# Nanobody substitutions against an S1 motif domain-containing protein

The target is an S1 motif domain-containing protein from the Terrabacteria group, and the sequence used may be just one domain of it. The binding site spans a set of strands with their neighbouring loops, together with a helical stretch near the C-terminus. All structures and outcomes here are computed, and none has been tested in the laboratory.

Target sequence: MKINDQIVCKITGIQSYGVFVTYEDYIGLIHISEVSDQFVSSIEEILCVGDEVETVVLEIDEENKRLKLSYKQAHPINPRIQKMVKIKIGFHSLSKALPHWIEKAKK

Starting nanobody: QVQLQESGGGLVQAGGSLRLSCAASGNIIFIIAEGWYRQAPGKEREFVAGIEDDITRYADSVKGRFTISRDNAKNTVYLQMNSLKPEDTAVYYCAALDGEDERVYWGQGTQVTVSS

In silico complex, binder last:
């Protein structure tokens, strides 16, 4: 397995900042920015725990058996539609995750 | 395990500049956010700046003067501090949020002292 390989992963958890998956003995993370270029009000409307999804490998930590993955790179949309979507994209995870992150970091 | 090491602190005159660095090592691939906090003597630790996937956020007291940035190749986060004031005197801590265990990891801190 190498960077840019396309692999099928099983979804194990969904968080506001991304999706956790498994592949063989690896744990993977699809950051919310790698799920879609378009606005996503809820990841659960697109992806569910237990689903198998195609992803592209972005980074590999062989020592710790961890992967960073992209869903959107494995599921490209029409370039014309993609251009229109980029104009209207909002990042929903940032408004929710950053306040939570700030509160945890105060400890 | 995540280890964070701050550097770049020191003594500077009011109106001056410093750049802090925070190098991350260890099991860092699932870090989803980094940031800077500061603690002045006798005060609570307060948020200064944060970065998640190129989106930045700042405390009101430092907006326009401080800039957070990240060098992904070096796994290093920077805090450029301009137009420093005596009120900015504090120990500055780097923080990183690991998305897998949802824990915040802290550096040991670096002292910034701004003289009038």
């Amino acid at each position: 397995m190498k960077i840019n390989d396309q692999i099928v992963c099983k979804i194990t958890g969904i968080q506001s900042y991304g999706v956790f998956v498994t592949y063989e003995d690896y744990i993977g993370l699809i950051h919310i920015s790698e799920v879609s270029d378009q606005f996503v009000s809820s990841i659960e409307e697109i992806l569910c725990v237990g689903d198998e999804v195609e992803t592209v490998v972005l980074e590999i930590d062989e020592e710790n058996k961890r992967l960073k993955l992209s869903y959107k790179q494995a599921h490209p949309i029409n370039p014309r539609i993609q251009k229109m979507v980029k104009i209207k994209i909002g990042f929903h995870s940032l408004s929710k995750a950053l306040p939570h992150w700030i509160e945890k970091a105060k400890k | 395990q995540v280890q964070l090491q701050e550097s770049g602190g020191g003594l500077v005159q009011a109106g001056g500049s410093l750049r802090l660095s925070c190098a991350a090592s260890g099991n860092i691939i699932f870090i989803i956010a980094e940031g800077w906090y500061r603690q002045a003597p006798g005060k609570e630790r307060e948020f200064v700046a944060g970065i998640e996937d190129d989106i930045t956020r700042y405390a009101d007291s430092v907006k326009g003067r401080f800039t957070i940035s990240r060098d992904n190749a070096k796994n290093t986060v920077y805090l450029q501090m301009n137009s420093l004031k005596p009120e900015d005197t504090a120990v500055y801590y780097c923080a990183a949020l690991d998305g897998e265990d949802e824990r915040v990891y802290w550096g040991q801190g670096t002292q910034v002292t701004v003289s009038s």

Residues are numbered sequentially along each chain, without an antibody numbering scheme. In the starting model, the binder's CDR1 meets the target's strands around F20 and R66, CDR2 lies near target H31, S33 and L94, and CDR3 and the framework reach target W101 and A105. Each candidate is compared with the parent sequence, the best design up to that point. All substitutions are in the binder.

## Candidate 1: I29L

I29L is predicted to boost binding and enters the parent sequence. In CDR1, the isoleucine lies against target E59, D61, R66, L67 and K68, and the leucine keeps these neighbours except D61. The contacts do not explain the gain, though leucine, branching farther from the backbone, may fit better among the carbon stems of these mostly charged residues.

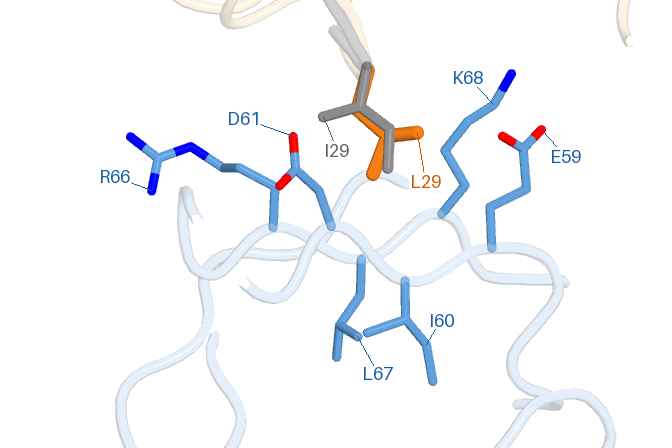
I29L beside target E59, D61, R66, L67 and K68, with the old side chain gray, the new one orange and target residues blue. In every panel, a dashed line is a polar contact in that particular model; the discussion ignores those that don't recur across predictions.

## Candidate 2: N27D/G35A/L97Q

This combination ranks lower than the parent. In CDR1, D27 keeps the asparagine's contact with target N64 and forms a salt bridge to R66, but sits near the like-charged D61. A35 presses more closely against target W101 than glycine does, while CDR3 Q97 replaces leucine with a polar group against that same ring. Charge repulsion or poorer hydrophobic contact could be responsible, but neither is isolated.

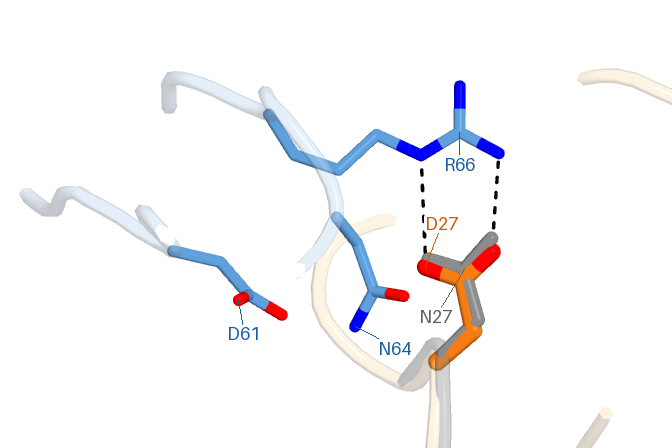
N27D with target D61, N64 and R66.

## Candidate 3: L29E

L29E ranks far lower, and the model can no longer place the binder reliably. The leucine it removes rests against target E59, R66, L67 and K68. A carboxylate probably sacrifices hydrophobic contact here and may be repelled by target E59 and D61, despite the basic residues nearby.

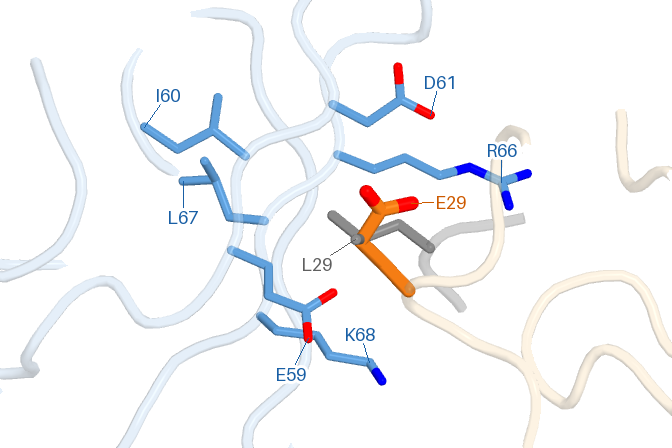
L29E with target E59, I60, D61, R66, L67 and K68.

## Candidate 4: D54R

D54R leaves predicted binding about the same and is not kept. Neither side chain at this CDR2 position touches the target consistently, which probably explains why reversing the charge matters so little.

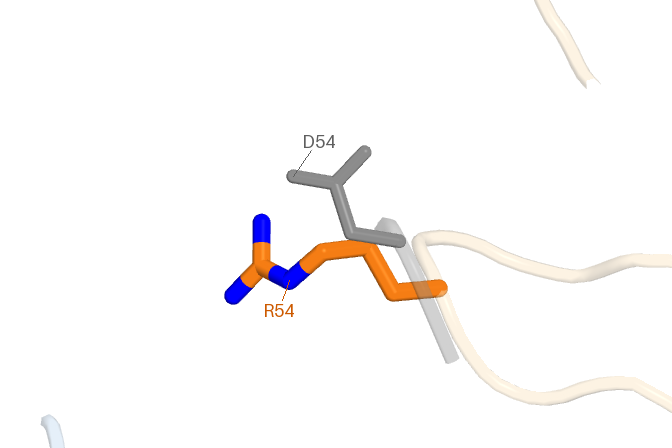
D54R, with no target residue close enough to be drawn.

## Candidate 5: D54R/I55G/E100Q

Together, D54R/I55G/E100Q rank higher, and all three are carried forward. In CDR2, R54 now reaches target F91, while G55 gives up the isoleucine's contacts with target G90 and L94 and only grazes S95. In CDR3, Q100 stays against target F20, adds I27, and replaces the glutamate's salt bridge to R66 with a hydrogen bond.

Target R66 also gains a hydrogen bond from binder N27 and a salt bridge from binder D98, so it still has an acidic partner. This rearranged network may help, as may a more flexible CDR2. D54R alone is neutral, but the contributions within this combination cannot be separated.

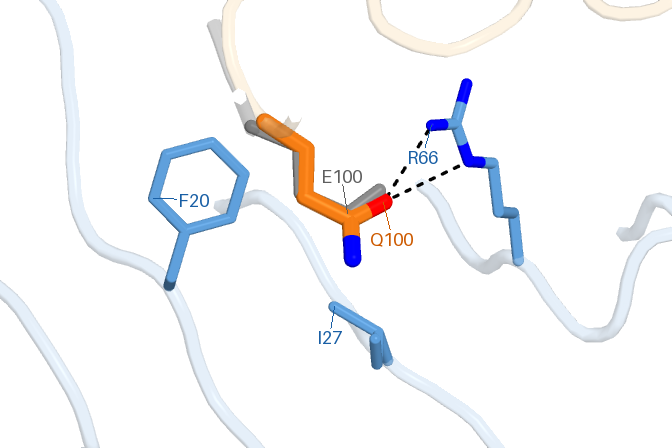
E100Q with target F20, I27 and R66.

## Candidate 6: V104T

The ranking is essentially unchanged by V104T, so valine stays. This CDR3 residue only brushes target W101 and A105, and threonine brushes W101. Such a peripheral position apparently tolerates a polar side chain of similar shape.

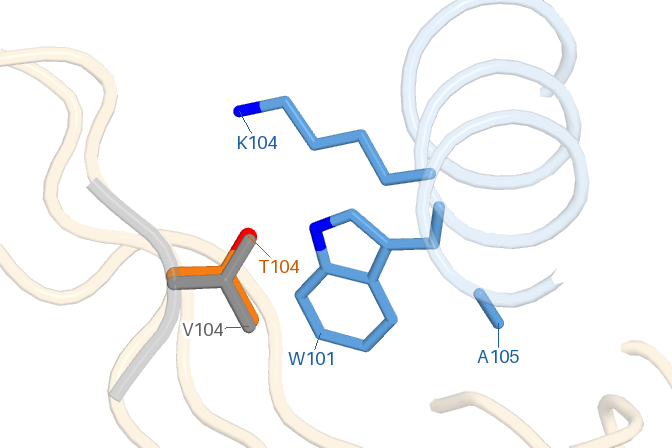
V104T with target W101, K104 and A105.

## Candidate 7: I32L

I32L is predicted to diminish binding. Both isomers lie against target Y17 from CDR1, so the contacts offer no clear explanation. Isoleucine's branching may suit the ring or the loop's conformation better; the swap that helps at binder position 29 does not transfer here.

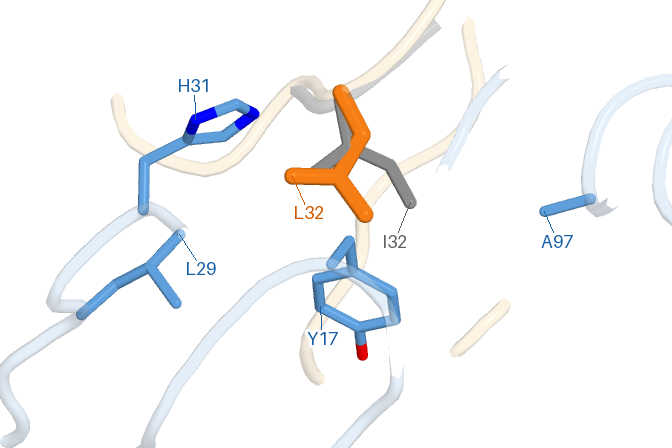
I32L with target Y17, L29, H31 and A97.

## Candidate 8: L29I/R54W/Q100Y

A large drop in predicted binding follows L29I/R54W/Q100Y. Binder I29 loses target E59 and K68 while picking up D61. W54 extends beyond target F91 to I32, S33 and I89, and Y100 keeps target F20 and I27 but loses the hydrogen bond to R66. Undoing I29L plausibly contributes, although the blame cannot be divided. The broader tryptophan contact does not rescue the design.

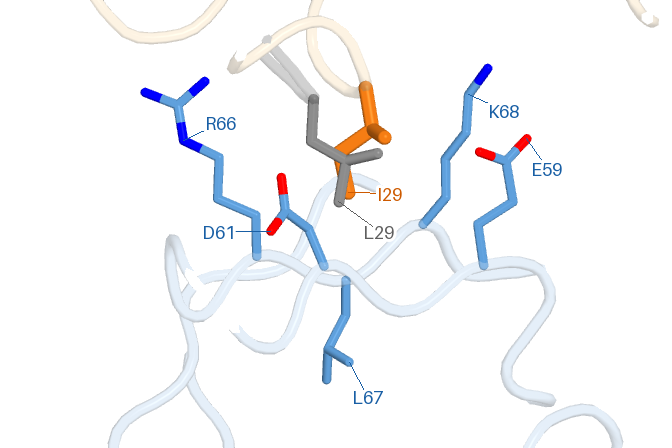
L29I with target E59, D61, R66, L67 and K68.

## Candidate 9: E34D

With E34D the design ranks about level with the parent, which is retained. The CDR1 glutamate has no lasting contact with the target, and aspartate only skims target W101, so shortening the side chain probably changes little that matters.

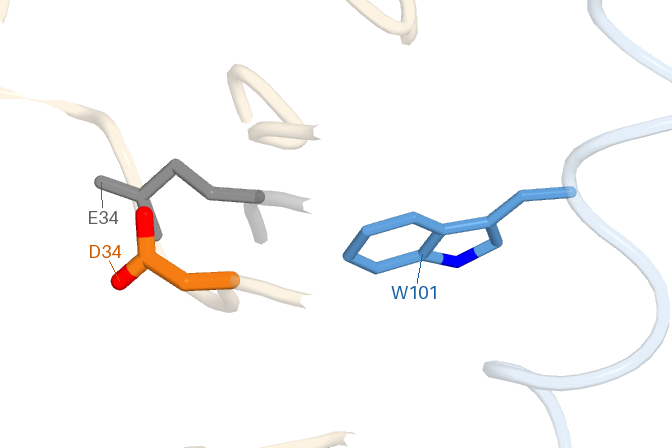
E34D with target W101.

## Candidate 10: N27R/G50F/E102D

N27R/G50F/E102D ranks lower. R27 remains beside target N64 and R66 but exchanges the hydrogen bond to R66 for a close approach of positive charges. From positions with no stable contact before, CDR2 F50 reaches target L98 and W101, and CDR3 D102 makes a salt bridge and backbone hydrogen bond with target K104. Repulsion at R66 may outweigh these additions, though the phenylalanine's bulk could also cost something.

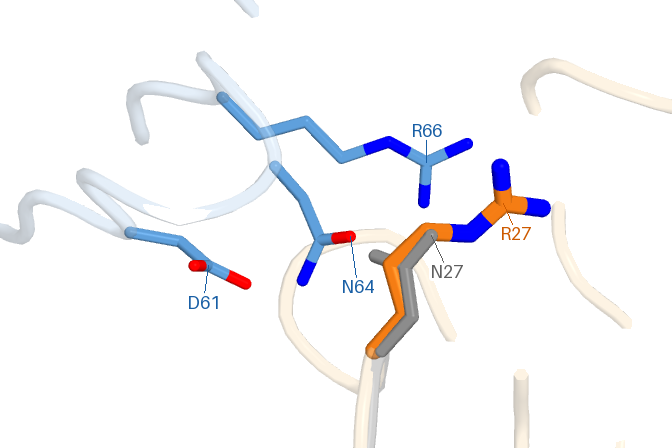
N27R with target D61, N64 and R66.

## Candidate 11: F30W/L97Y/Q100Y

These three aromatic substitutions are predicted to diminish binding sharply, and they leave the binder's placement uncertain. In the parent, CDR1 F30 nestles among target F20, I27, G28, L29 and R66. Binder Q100 shares part of that patch, and L97 lies against target W101. Larger rings may overcrowd these surfaces, but no single substitution can be blamed.

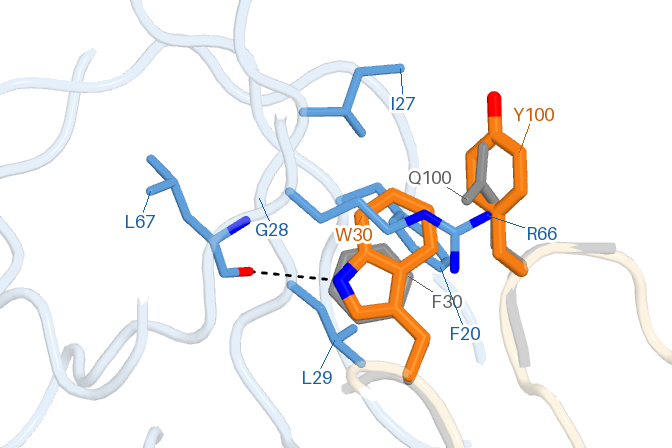
F30W and Q100Y with target F20, I27, G28, L29, R66 and L67.

## Candidate 12: R57N

R57N makes no appreciable difference to the ranking and is set aside. The CDR2 arginine has only a glancing contact with target P99, whereas asparagine sits against S95. Neither interaction appears to carry much weight.

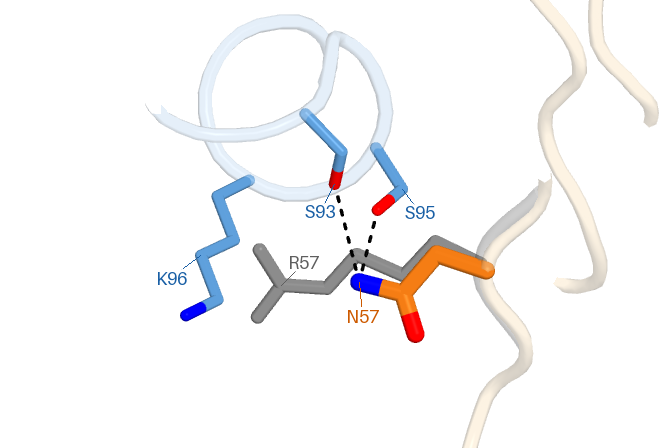
R57N with target S93, S95 and K96, the old binder laid onto the new pose.

## Candidate 13: L29I/E52Y/L97I

Predicted binding diminishes with L29I/E52Y/L97I. Binder I29 trades target K68 for D61, CDR2 Y52 touches target L98 where glutamate touches L94, and I97 remains against target W101. The binder also shifts on the target. The result is consistent with a preference for leucine at binder position 29, without isolating it.

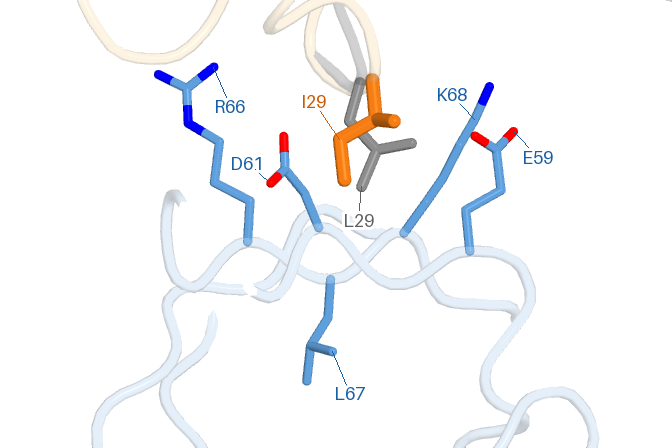
L29I with target E59, D61, R66, L67 and K68.

## Candidate 14: L29A

L29A ranks far below the parent. Alanine reaches only target R66, losing E59, L67 and K68, and new contacts from binder R57 to target L98 and binder V104 to target K104 do not compensate. Since alanine adds no charge, the loss suggests that filling this space is important in itself.

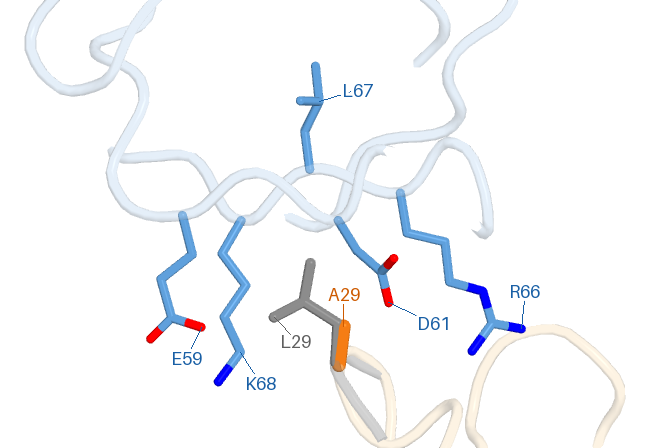
L29A with target E59, D61, R66, L67 and K68.

## Candidate 15: G99M

G99M is predicted to diminish binding greatly. The CDR3 glycine hydrogen-bonds to target Y17 through its backbone. Methionine touches target Q15, Y17, G18, F20 and L29, but that bond disappears and the binder moves. The loop probably needs glycine's small size or backbone freedom to approach so closely.

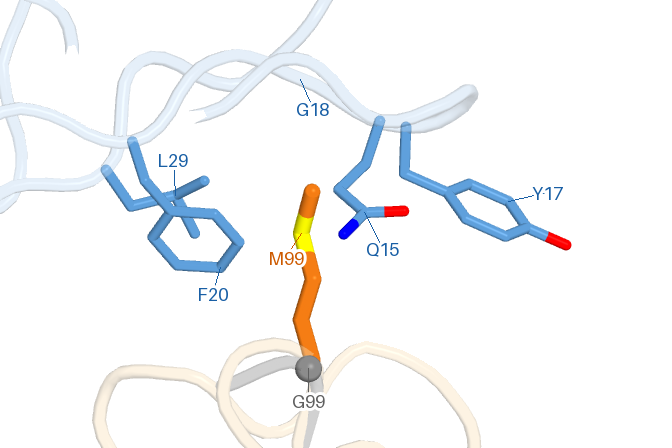
G99M with target Q15, Y17, G18, F20 and L29.

## Candidate 16: D53Y

D53Y is predicted to boost binding and joins the parent sequence. The CDR2 aspartate touches target H31 and hydrogen-bonds to S33; tyrosine gives up that bond and lies across target H31, I32 and S33. Framework Y37 also gains a hydrogen bond to the backbone of target I102. The ring likely covers this surface better while avoiding the cost of partly burying a charge.

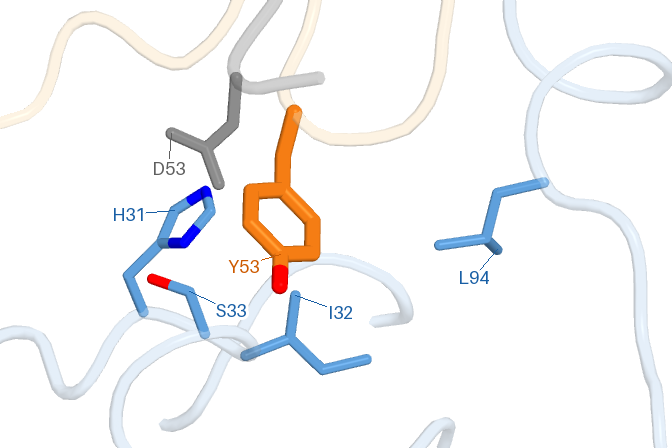
D53Y with target H31, I32, S33 and L94.

## Candidate 17: R57N

On the parent carrying Y53, R57N again ranks about the same and is not adopted. Arginine's contact with target P99 gives way to asparagine's with S95 and L98. The two side chains seem interchangeable along this helix.

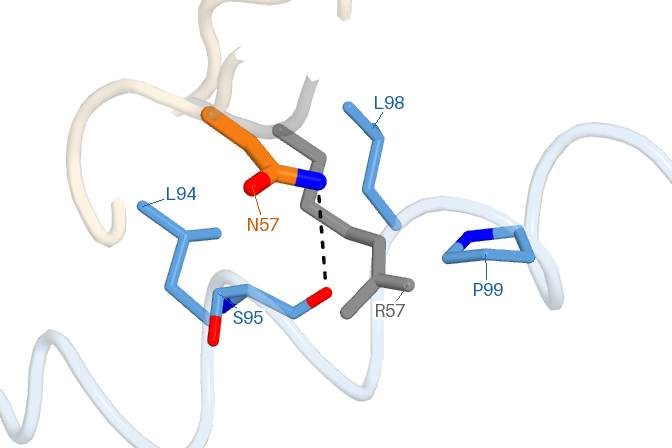
R57N with target L94, S95, L98 and P99.

## Candidate 18: E34D/R57N/E102R

E34D/R57N/E102R has little effect on predicted binding, and the parent stands. D34 and N57 make no consistent contact, losing the light touch on target W101 and the contact with P99, respectively. CDR3 R102 gains a hydrogen bond to target Q15, while binder Y37 loses its bond to target I102. These changes may offset each other or simply be minor.

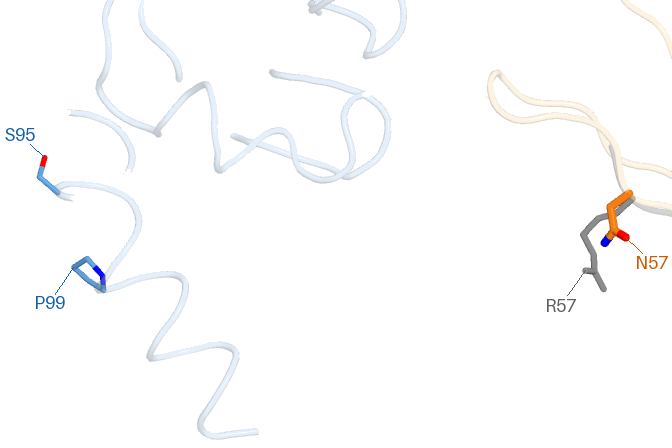
R57N with target S95 and P99.

## The resulting design

The best design is candidate 16, which carries I29L/D53Y/D54R/I55G/E100Q. It ranks far higher than the starting nanobody, and its interface is predicted with confidence.

Final sequence: QVQLQESGGGLVQAGGSLRLSCAASGNILFIIAEGWYRQAPGKEREFVAGIEYRGTRYADSVKGRFTISRDNAKNTVYLQMNSLKPEDTAVYYCAALDGQDERVYWGQGTQVTVSS

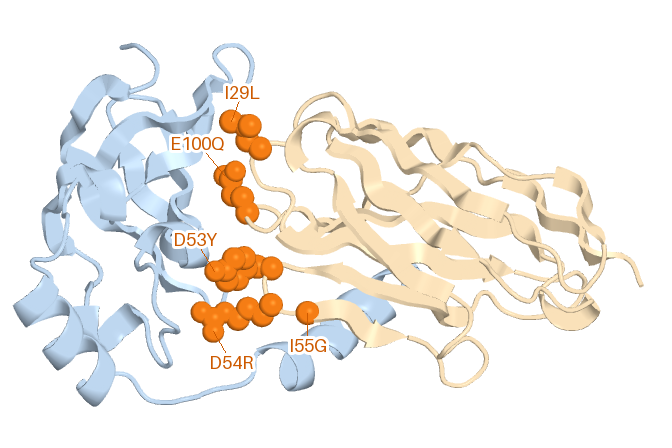
The whole final complex, with the target pale blue, the binder pale orange and side chains that differ from the start as orange spheres.

## What the predictions favor against this target

On the target's strands, the predictions favor leucine at binder position 29, against target E59, D61, R66, L67 and K68. Isoleucine ranks lower, and alanine and glutamate far lower. Binder F30 fills the adjoining patch around target F20 and I27, although it is never varied alone. Target R66 is held by hydrogen bonds from binder N27 and Q100 and a salt bridge from D98. Combinations that put a charge at binder position 27 or tyrosine at 100 all rank lower.

Around target Y17, the preferred binder residues are isoleucine at 32 and glycine at 99, whose backbone supplies a hydrogen bond. Against target H31, I32 and S33, tyrosine is favored over aspartate at binder position 53. R54 and G55 are supported only as a package with Q100.

Along the C-terminal helical stretch, binder A33 and L97 meet target W101, while framework Y37, F47 and W106 cover target I102, A105 and K106, and binder E44 forms a salt bridge to K106. These modelled contacts are reasonable to preserve, though none is tested singly. Binder positions 34, 57 and 104 tolerate the substitutions tried.

The changes to avoid are shrinking or charging binder L29, adding bulk at G99, and enlarging several interface residues at once. Additional contacts alone do not reliably improve predicted binding, particularly when they come with a lost hydrogen bond or a shifted binder.